Reading a nanobody's grip on a TPM domain

One tryptophan dominates this site. It sits in the third loop (CDR3) of a nanobody and lies among strand and helix residues of the target, a TPM domain-containing protein from Sphingobacteriaceae. What should surround it? The structures and binding effects described here are all computed, not measured, and any of them could be wrong. Numbering simply runs along each chain as shown, not by an antibody scheme.

Target sequence: MNFSLKAILFFLVISTACGQSEKPAALSFPKSSGRVNDFGGIYSPSEEITIDSLIKSFESRSDVEIKVVSLDSTMTTVEGFNSYILRLARYWELGKKSGKDNGVLIGISPAFQRVRITNGLGLEMVLTDVEIKMILDDSMFPLFRKGEYFNGTKVGLTELTRLLEK
Starting binder: QVQLVESGGGLVQAGGSLRLSCAASGRISDNYIMGWFRQAPGKERDIVAAISWGDGKTYYADSVKGRFTISRDNAKNTVYLQMNSLKPEDTAVYYCNAFPGKDGPFDWNSSWGQGTQVTVSS

Folding the sequences together gives this model.
Amino acid sequence: MNFSLKAILFFLVISTACGQSEKPAALSFPKSSGRVNDFGGIYSPSEEITIDSLIKSFESRSDVEIKVVSLDSTMTTVEGFNSYILRLARYWELGKKSGKDNGVLIGISPAFQRVRITNGLGLEMVLTDVEIKMILDDSMFPLFRKGEYFNGTKVGLTELTRLLEK
Amino acid sequence: QVQLVESGGGLVQAGGSLRLSCAASGRISDNYIMGWFRQAPGKERDIVAAISWGDGKTYYADSVKGRFTISRDNAKNTVYLQMNSLKPEDTAVYYCNAFPGKDGPFDWNSSWGQGTQVTVSS
């Protein structure tokens, strides 16, 4: 609706300066449903429960927060995937509960065959580029290439939580 | 997708040296990391050394620090691994691989090359 409204405008709508509503965050990002957010439909209900339990068990002995998200093909583009996962972690305020910025989001796009593992600044010295690559290349991706998303996620979480507990 | 080809392996006596090369088929983005990895029979693949393509920062596994040097030649799209003071435990197939930093994204269809065999005899 663009006829704003001229009228009203004759006073103020003519030029609104701050925070134009051209980018309402709510239109771009879904709400989190918990630790496992399977918008891409890659896990069965029992597999989601298992992944949730693995994360919950780790979180019971750590103040690090972990979420998994799978994307459907409409949520972003291949070029926008990296930025989308980062912004989603920020939108969900991941890792803010502890005050340490110590969250991890594992973002998976089956449609683009891409993963991003993004972490808060509190974990920059713990999770290195090489460690993330080795988890992905040697633990997760061999299973993802076979379509075994649950098994790949489970092994990847096991390796990731081991690193985080050091 | 950039293709990577390893070369320069061979048989060498303990204490000797080899220089491995990794030639890329095209330009490598500045945000990429080039790494050397190795895998001995029956073992998992391990990182050996890595170099940031853009700023040249390096990483070395503890087992090779002071003996191995990674370097890059941006004009030739090539990464090198100079291996000195070689030990029998350095025997492995050596792989070169390019990957983005942890900010990603990682493509799960990327593959490892054939590698180049390094054999260090005692």

The tryptophan is the binder's Trp108. It touches the target's Ile108, Phe141, Phe144 and Tyr149, among others, and pairs backbone to backbone with Gln113. Nearby, the binder's Lys102 forms a salt bridge with the target's Glu124, and its Phe106 pairs backbone to backbone with Val115. Each candidate below mutates the incumbent, the best design so far.

Candidate 1. Q: Judge the Pro105Asp variant: does binding to the target drop? A: No, it is predicted to climb, and Asp105 joins the incumbent. Pro105, in CDR3, rests against the target's Phe81, Asn82 and Arg114. Asp105 keeps the first two neighbours, adds a backbone hydrogen bond to Asn82 and forms a salt bridge with Arg114. The likely reason is charge: a negative side chain suits an arginine.

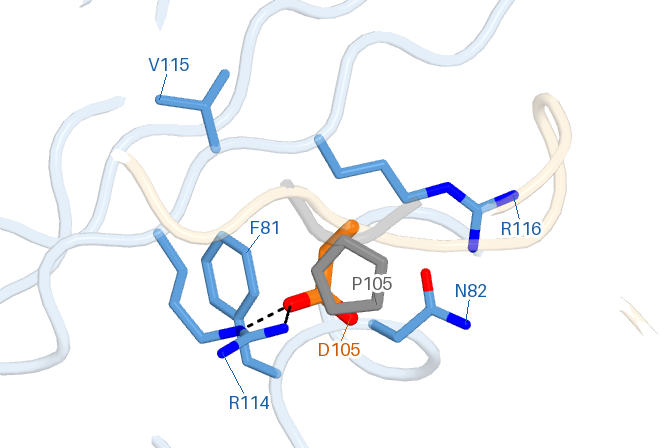
Close-up of Pro105Asp, old side chain gray, new one orange, with the target's Phe81, Asn82, Arg114, Val115 and Arg116 in blue. Here and below, any dashes link polar atoms that lie close in one sampled model; the description keeps to bonds found in a majority of the models.

Candidate 2. Q: Tell me whether the Lys102Glu/Gly104Lys/Trp108Leu variant gains or loses affinity for the target. A: It loses affinity by a wide margin, the model predicts, so the incumbent stays. Before, Lys102 bridges to Glu124 and contacts Asp129, Gly104 lies lightly by Asn82 and Arg116, and Trp108 fills its pocket. Afterwards no reliable placement emerges for the three new residues, so their contacts cannot be compared. Glu102 probably suits its acidic neighbours badly, but the mutations are not separated.

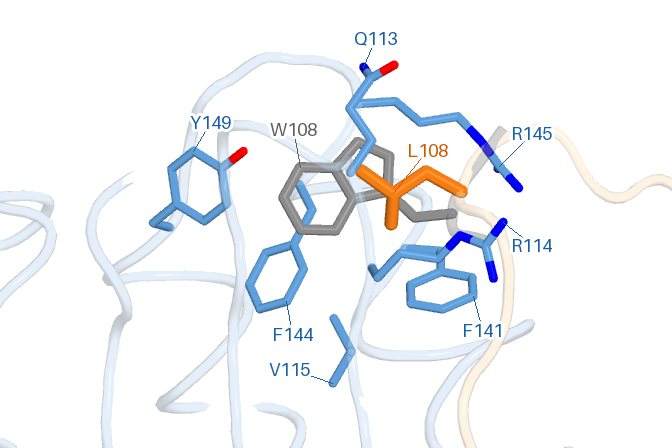
Close-up of Trp108Leu with the target's Gln113, Arg114, Val115, Phe141, Phe144, Arg145 and Tyr149.

Candidate 3. Q: My supervisor asked me to check this, so I would be grateful for your help: is the Asp103Asn/Asp107Leu version a better binder than the incumbent? A: No, it's predicted to be a poorer binder, and the incumbent stands. Asn103 keeps the backbone hydrogen bond to Asn82 and adds one to Arg116. Leu107 rests more firmly on Gln113 and Arg114 than Asp107 does, while Asp105 loses its backbone bond to Asn82. That loss may matter, but the contacts leave the result only partly explained.

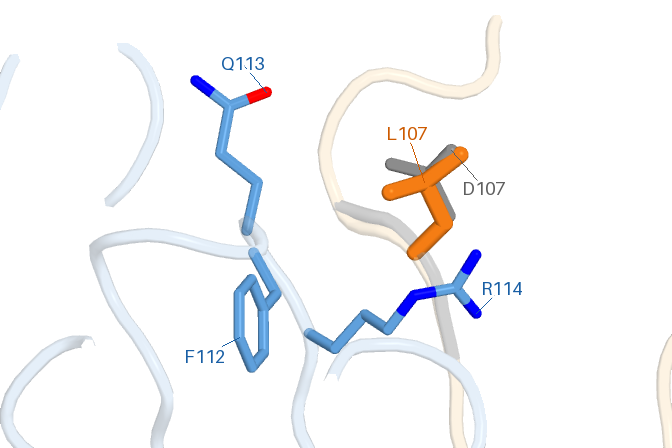
Close-up of Asp107Leu with the target's Phe112, Gln113 and Arg114.

Candidate 4. Q: Would you expect Lys102His/Asp103Trp/Asp107Val to loosen this binder's hold on the target? A: Yes, the hold is predicted to loosen greatly, and the incumbent is kept. His102 retains a backbone hydrogen bond to Asp129 and gains one to Arg116, but loses lysine's salt bridge with Glu124 and its contact with Ile132. Trp103 reaches Leu86, and Val107 touches Arg114. The lost salt bridge is a plausible cost, though three mutations share the blame.

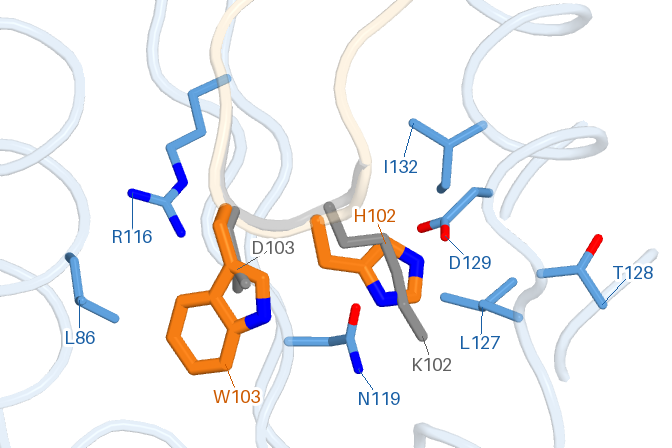
Close-up of Lys102His and Asp103Trp with the target's Leu86, Arg116, Asn119, Leu127, Thr128, Asp129 and Ile132.

Candidate 5. Q: Judge the Phe99Leu/Asp103Thr/Phe106Met variant: does binding to the target drop? A: Yes, it is predicted to drop sharply, so nothing carries forward. Leu99 still meets Val130 and Lys133 but gives up Asp129. Thr103 keeps the backbone bond to Asn82. Met106 keeps its backbone pairing with Val115 but loses contact with Ile132 and Lys133. Losing two aromatic rings probably hurts, though which mutation matters most is unclear.

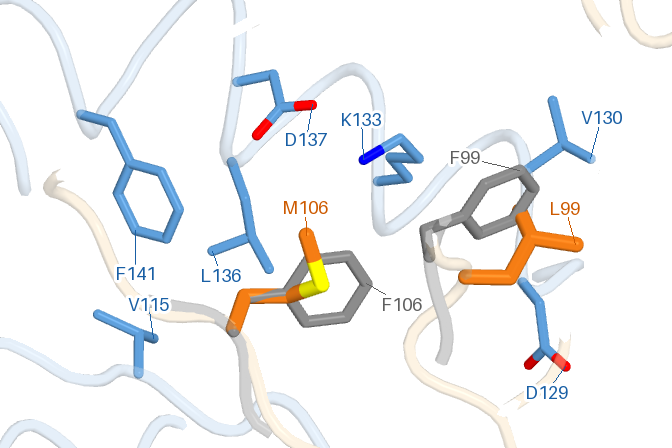
Close-up of Phe99Leu and Phe106Met with the target's Val115, Asp129, Val130, Lys133, Leu136, Asp137 and Phe141.

Candidate 6. Q: Tell me whether the Asn97Glu/Asp105Trp variant gains or loses affinity for the target. A: It gains affinity, by prediction, and both mutations enter the incumbent. Asn97 hydrogen-bonds to Lys133; Glu97 forms a salt bridge with it, despite lying near the acidic Asp137. Trp105 still covers Phe81, Asn82 and Arg114 but gives up aspartate's salt bridge and backbone bond. Glutamate's charge may well suit Lys133, but the pair arrives together, so neither earns sole credit.

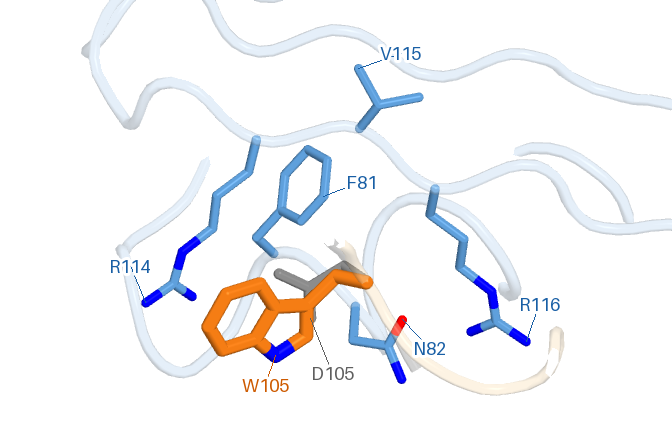
Close-up of Asp105Trp with the target's Phe81, Asn82, Arg114, Val115 and Arg116.

Candidate 7. Q: A colleague wants this checked: is the Phe99Leu version a better binder than the incumbent? A: No, it's predicted to be a far poorer binder, and the incumbent remains. Phe99 lies against Lys133 on a target helix. For Leu99 the model finds no dependable position, so the contacts cannot show what fails. Leucine is smaller and lacks an aromatic ring, which may be the problem; here the mutation stands alone.

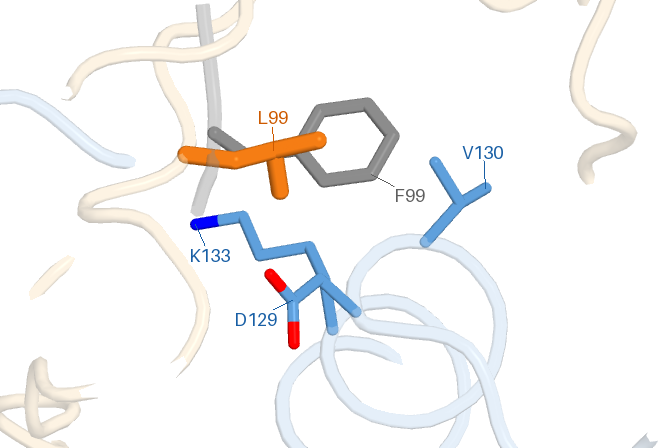
Close-up of Phe99Leu with the target's Asp129, Val130 and Lys133.

Candidate 8. Q: Would you expect Trp105Asp/Phe106Tyr/Asp107Leu to loosen this binder's hold on the target? A: No, the hold is predicted to be about unchanged, and the incumbent stays as it is. Asp105 regains the salt bridge with Arg114 and the backbone bond to Asn82. Tyr106 matches phenylalanine's contacts with Val115, Lys133, Leu136 and Phe141, perhaps because it too is aromatic. Leu107 adds contact with Arg114, while Asp103 loses its backbone bond to Arg116. Gains and losses may offset.

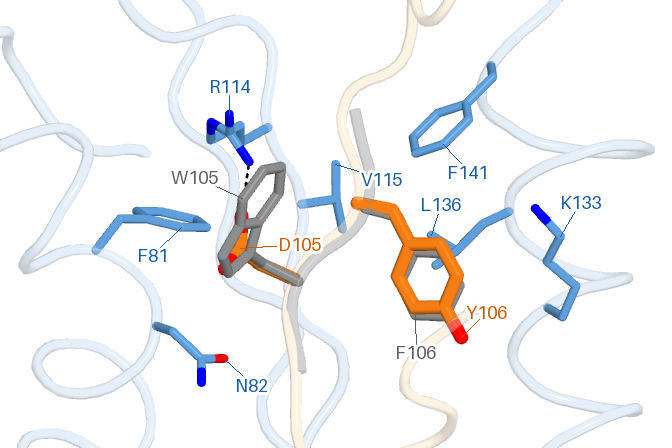
Close-up of Trp105Asp and Phe106Tyr with the target's Phe81, Asn82, Arg114, Val115, Lys133, Leu136 and Phe141.

Candidate 9. Q: Judge the Gly104Leu variant: does binding to the target drop? A: Yes, a drop is predicted, and Gly104 stays. Both glycine and leucine make only slight contact with Asn82 and Arg116. Nearby, Lys102 swaps hydrogen bonds to the backbones of Glu124 and Leu127 for one to Asn119. These contacts do not clearly explain the loss.

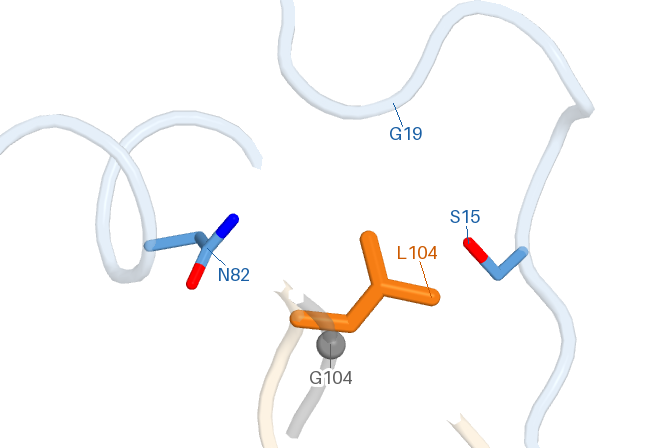
Close-up of Gly104Leu, the old binder laid onto the new pose, with the target's Ser15, Gly19 and Asn82.

Candidate 10. Q: Tell me whether the Gly101Ser/Asp103Asn/Trp105Asp variant gains or loses affinity for the target. A: It gains affinity, the model predicts, and all three mutations carry forward alongside Glu97. Ser101 grazes Asp129 just as glycine does, and Asn103 keeps the backbone bonds to Asn82 and Arg116. Asp105 restores the salt bridge with Arg114, and Lys102 gains a hydrogen bond to Asn119. The restored charge pair may help, but the three are not tested separately here.

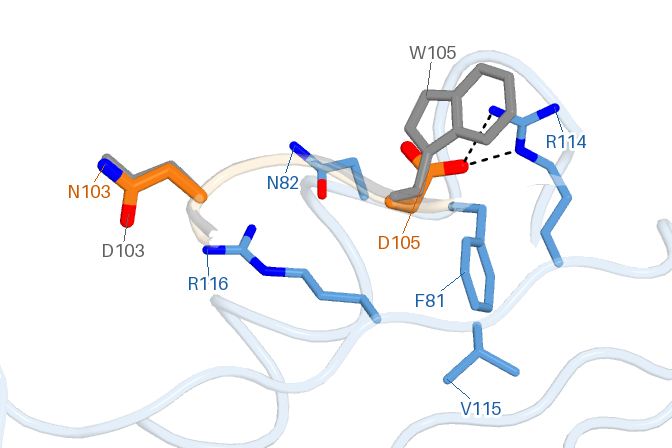
Close-up of Asp103Asn and Trp105Asp with the target's Phe81, Asn82, Arg114, Val115 and Arg116.

Candidate 11. Q: Here is one to check for me: is the Phe106Pro version a better binder than the incumbent? A: No, it's predicted to be a much poorer binder, so Phe106 remains. Phenylalanine pairs backbone to backbone with Val115 and covers Lys133, Leu136 and Phe141. Proline still touches Leu136 and Phe141 but loses the pairing and Lys133. Losing that pairing, along with the aromatic ring, probably accounts for much of the damage.

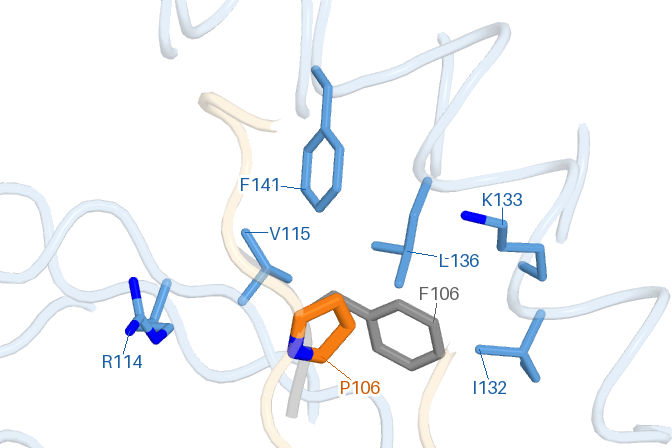
Close-up of Phe106Pro with the target's Arg114, Val115, Ile132, Lys133, Leu136 and Phe141.

Candidate 12. Q: Would you expect Asn103Asp to loosen this binder's hold on the target? A: No, the hold is predicted to be about the same, and the incumbent keeps Asn103. Either residue makes backbone hydrogen bonds to Asn82 and Arg116. Aspartate brings a negative charge near Glu124, yet no clear penalty appears, perhaps because the backbone does most of the work here.

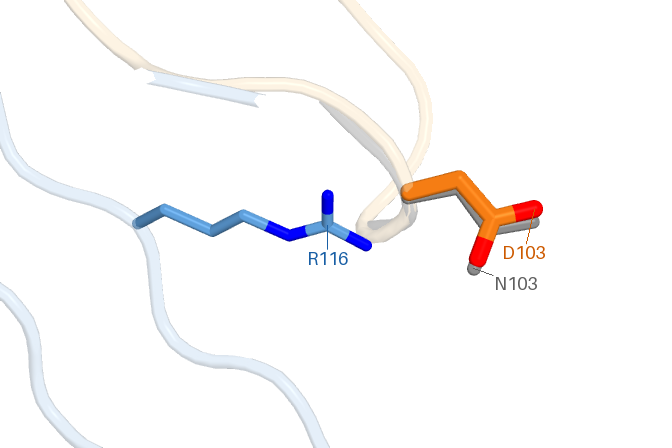
Close-up of Asn103Asp with the target's Arg116.

Candidate 13. Q: Judge the Ala50Ser/Glu97Asn/Lys102Arg variant: does binding to the target drop? A: Yes, it is predicted to drop, and the incumbent holds. Ser50, in CDR2, loses alanine's slight touch on Val130. Asn97 has a hydrogen bond to Lys133 where glutamate has a salt bridge. Arg102 pairs with Asp129 instead of Glu124 and loses Ile132. Weaker charge pairing at Lys133 may contribute, but the mutations are not isolated.

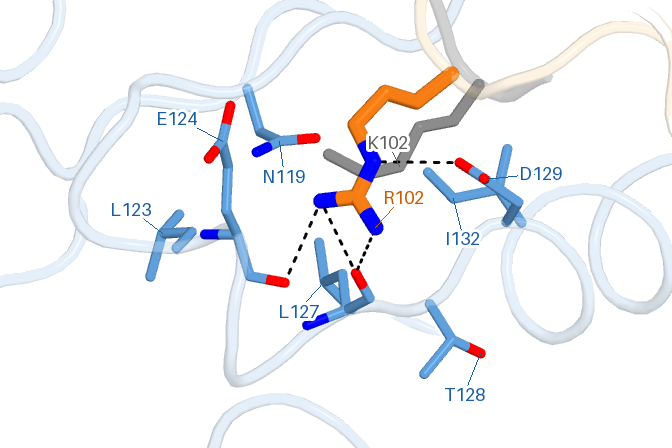
Close-up of Lys102Arg with the target's Asn119, Leu123, Glu124, Leu127, Thr128, Asp129 and Ile132.

Candidate 14. Q: Tell me whether the Lys102Arg/Phe106Glu/Trp108Asp variant gains or loses affinity for the target. A: It loses a great deal of affinity, by prediction, and the incumbent is unchanged. The binder settles differently. Arg102 gathers many contacts, including a salt bridge with Asp129. Glu106 loses the Val115 pairing and its neighbours Lys133, Leu136 and Phe141. Asp108 gains a salt bridge with Arg114 but abandons tryptophan's broad pocket. Small, charged aspartate is probably a poor substitute there, though the blame is shared.

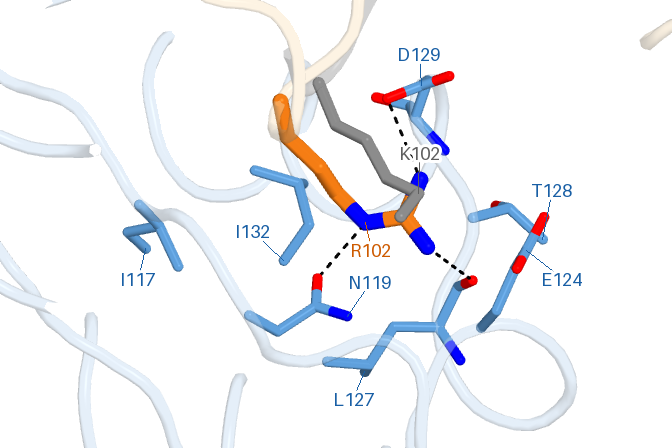
Close-up of Lys102Arg with the target's Ile117, Asn119, Glu124, Leu127, Thr128, Asp129 and Ile132.

Candidate 15. Q: One more favour: is the Gly104Asp/Asp105Phe version a better binder than the incumbent? A: No, it's predicted to be a poorer binder, and neither mutation is kept. Asp104 makes the same slight contact with Asn82 and Arg116 as glycine. Phe105 keeps Phe81, Asn82 and the backbone bond to Asn82, but loses the salt bridge with Arg114. That loss is a likely cost, though the two changes are not separated.

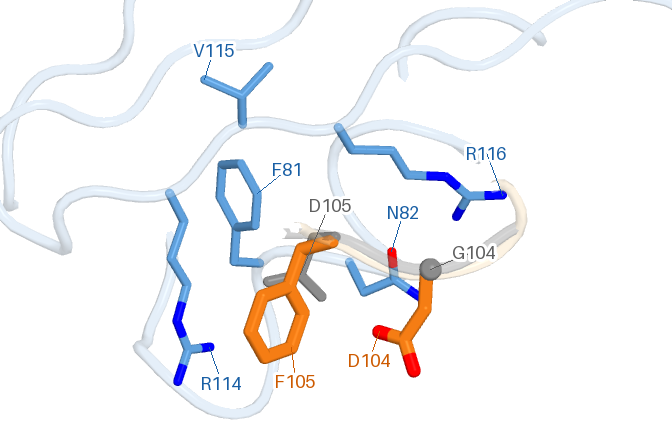
Close-up of Gly104Asp and Asp105Phe with the target's Phe81, Asn82, Arg114, Val115 and Arg116.

The overall best is therefore the candidate 10 design, which carries Asn97Glu, Gly101Ser, Asp103Asn and Pro105Asp relative to the start. Its binding is predicted to be far better than the starting binder's.

Final binder: QVQLVESGGGLVQAGGSLRLSCAASGRISDNYIMGWFRQAPGKERDIVAAISWGDGKTYYADSVKGRFTISRDNAKNTVYLQMNSLKPEDTAVYYCEAFPSKNGDFDWNSSWGQGTQVTVSS

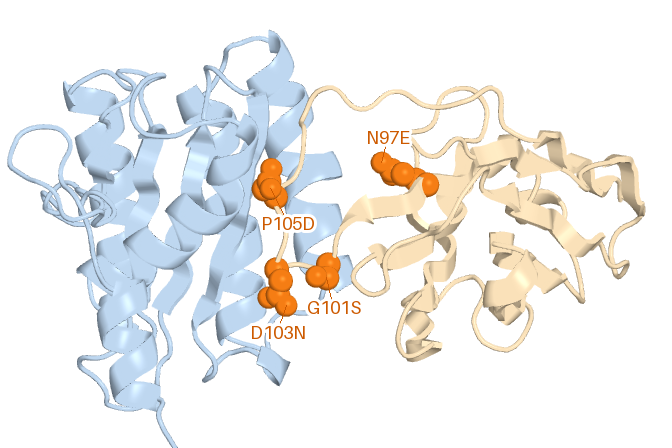
The whole final complex, target pale blue and binder pale orange, with the side chains that differ from the start as orange spheres.

What does this target want from a binder? The predictions favor a large aromatic at 108, set among Phe141, Phe144 and Tyr149; leucine and aspartate appear there only in candidates that fall far behind, always with other mutations. At 106 they favor an aromatic that also pairs with Val115's backbone: tyrosine is tolerated in company, while proline alone is very costly. At 99, phenylalanine is preferred, since leucine alone does great harm.

Charge matters around this core. Lysine at 102 suits the acidic Glu124 and Asp129; glutamate, histidine and arginine all occur in losing combinations, so their separate costs are unknown. Glutamate at 97 looks well matched to Lys133, though it is never tested alone. Aspartate at 105 beats proline outright and can pair with Arg114; tryptophan also serves there alongside Glu97, so the charge is helpful rather than essential.

Some positions ask for less. At 103, asparagine and aspartate come out level. Glycine at 104 is best left alone: leucine costs binding by itself, and lysine and aspartate appear only in losing combinations. Position 107 gives no clear lesson, and serine at 101 is unproven on its own. Above all, the predictions advise against trading away the aromatic core for new contacts at its edge.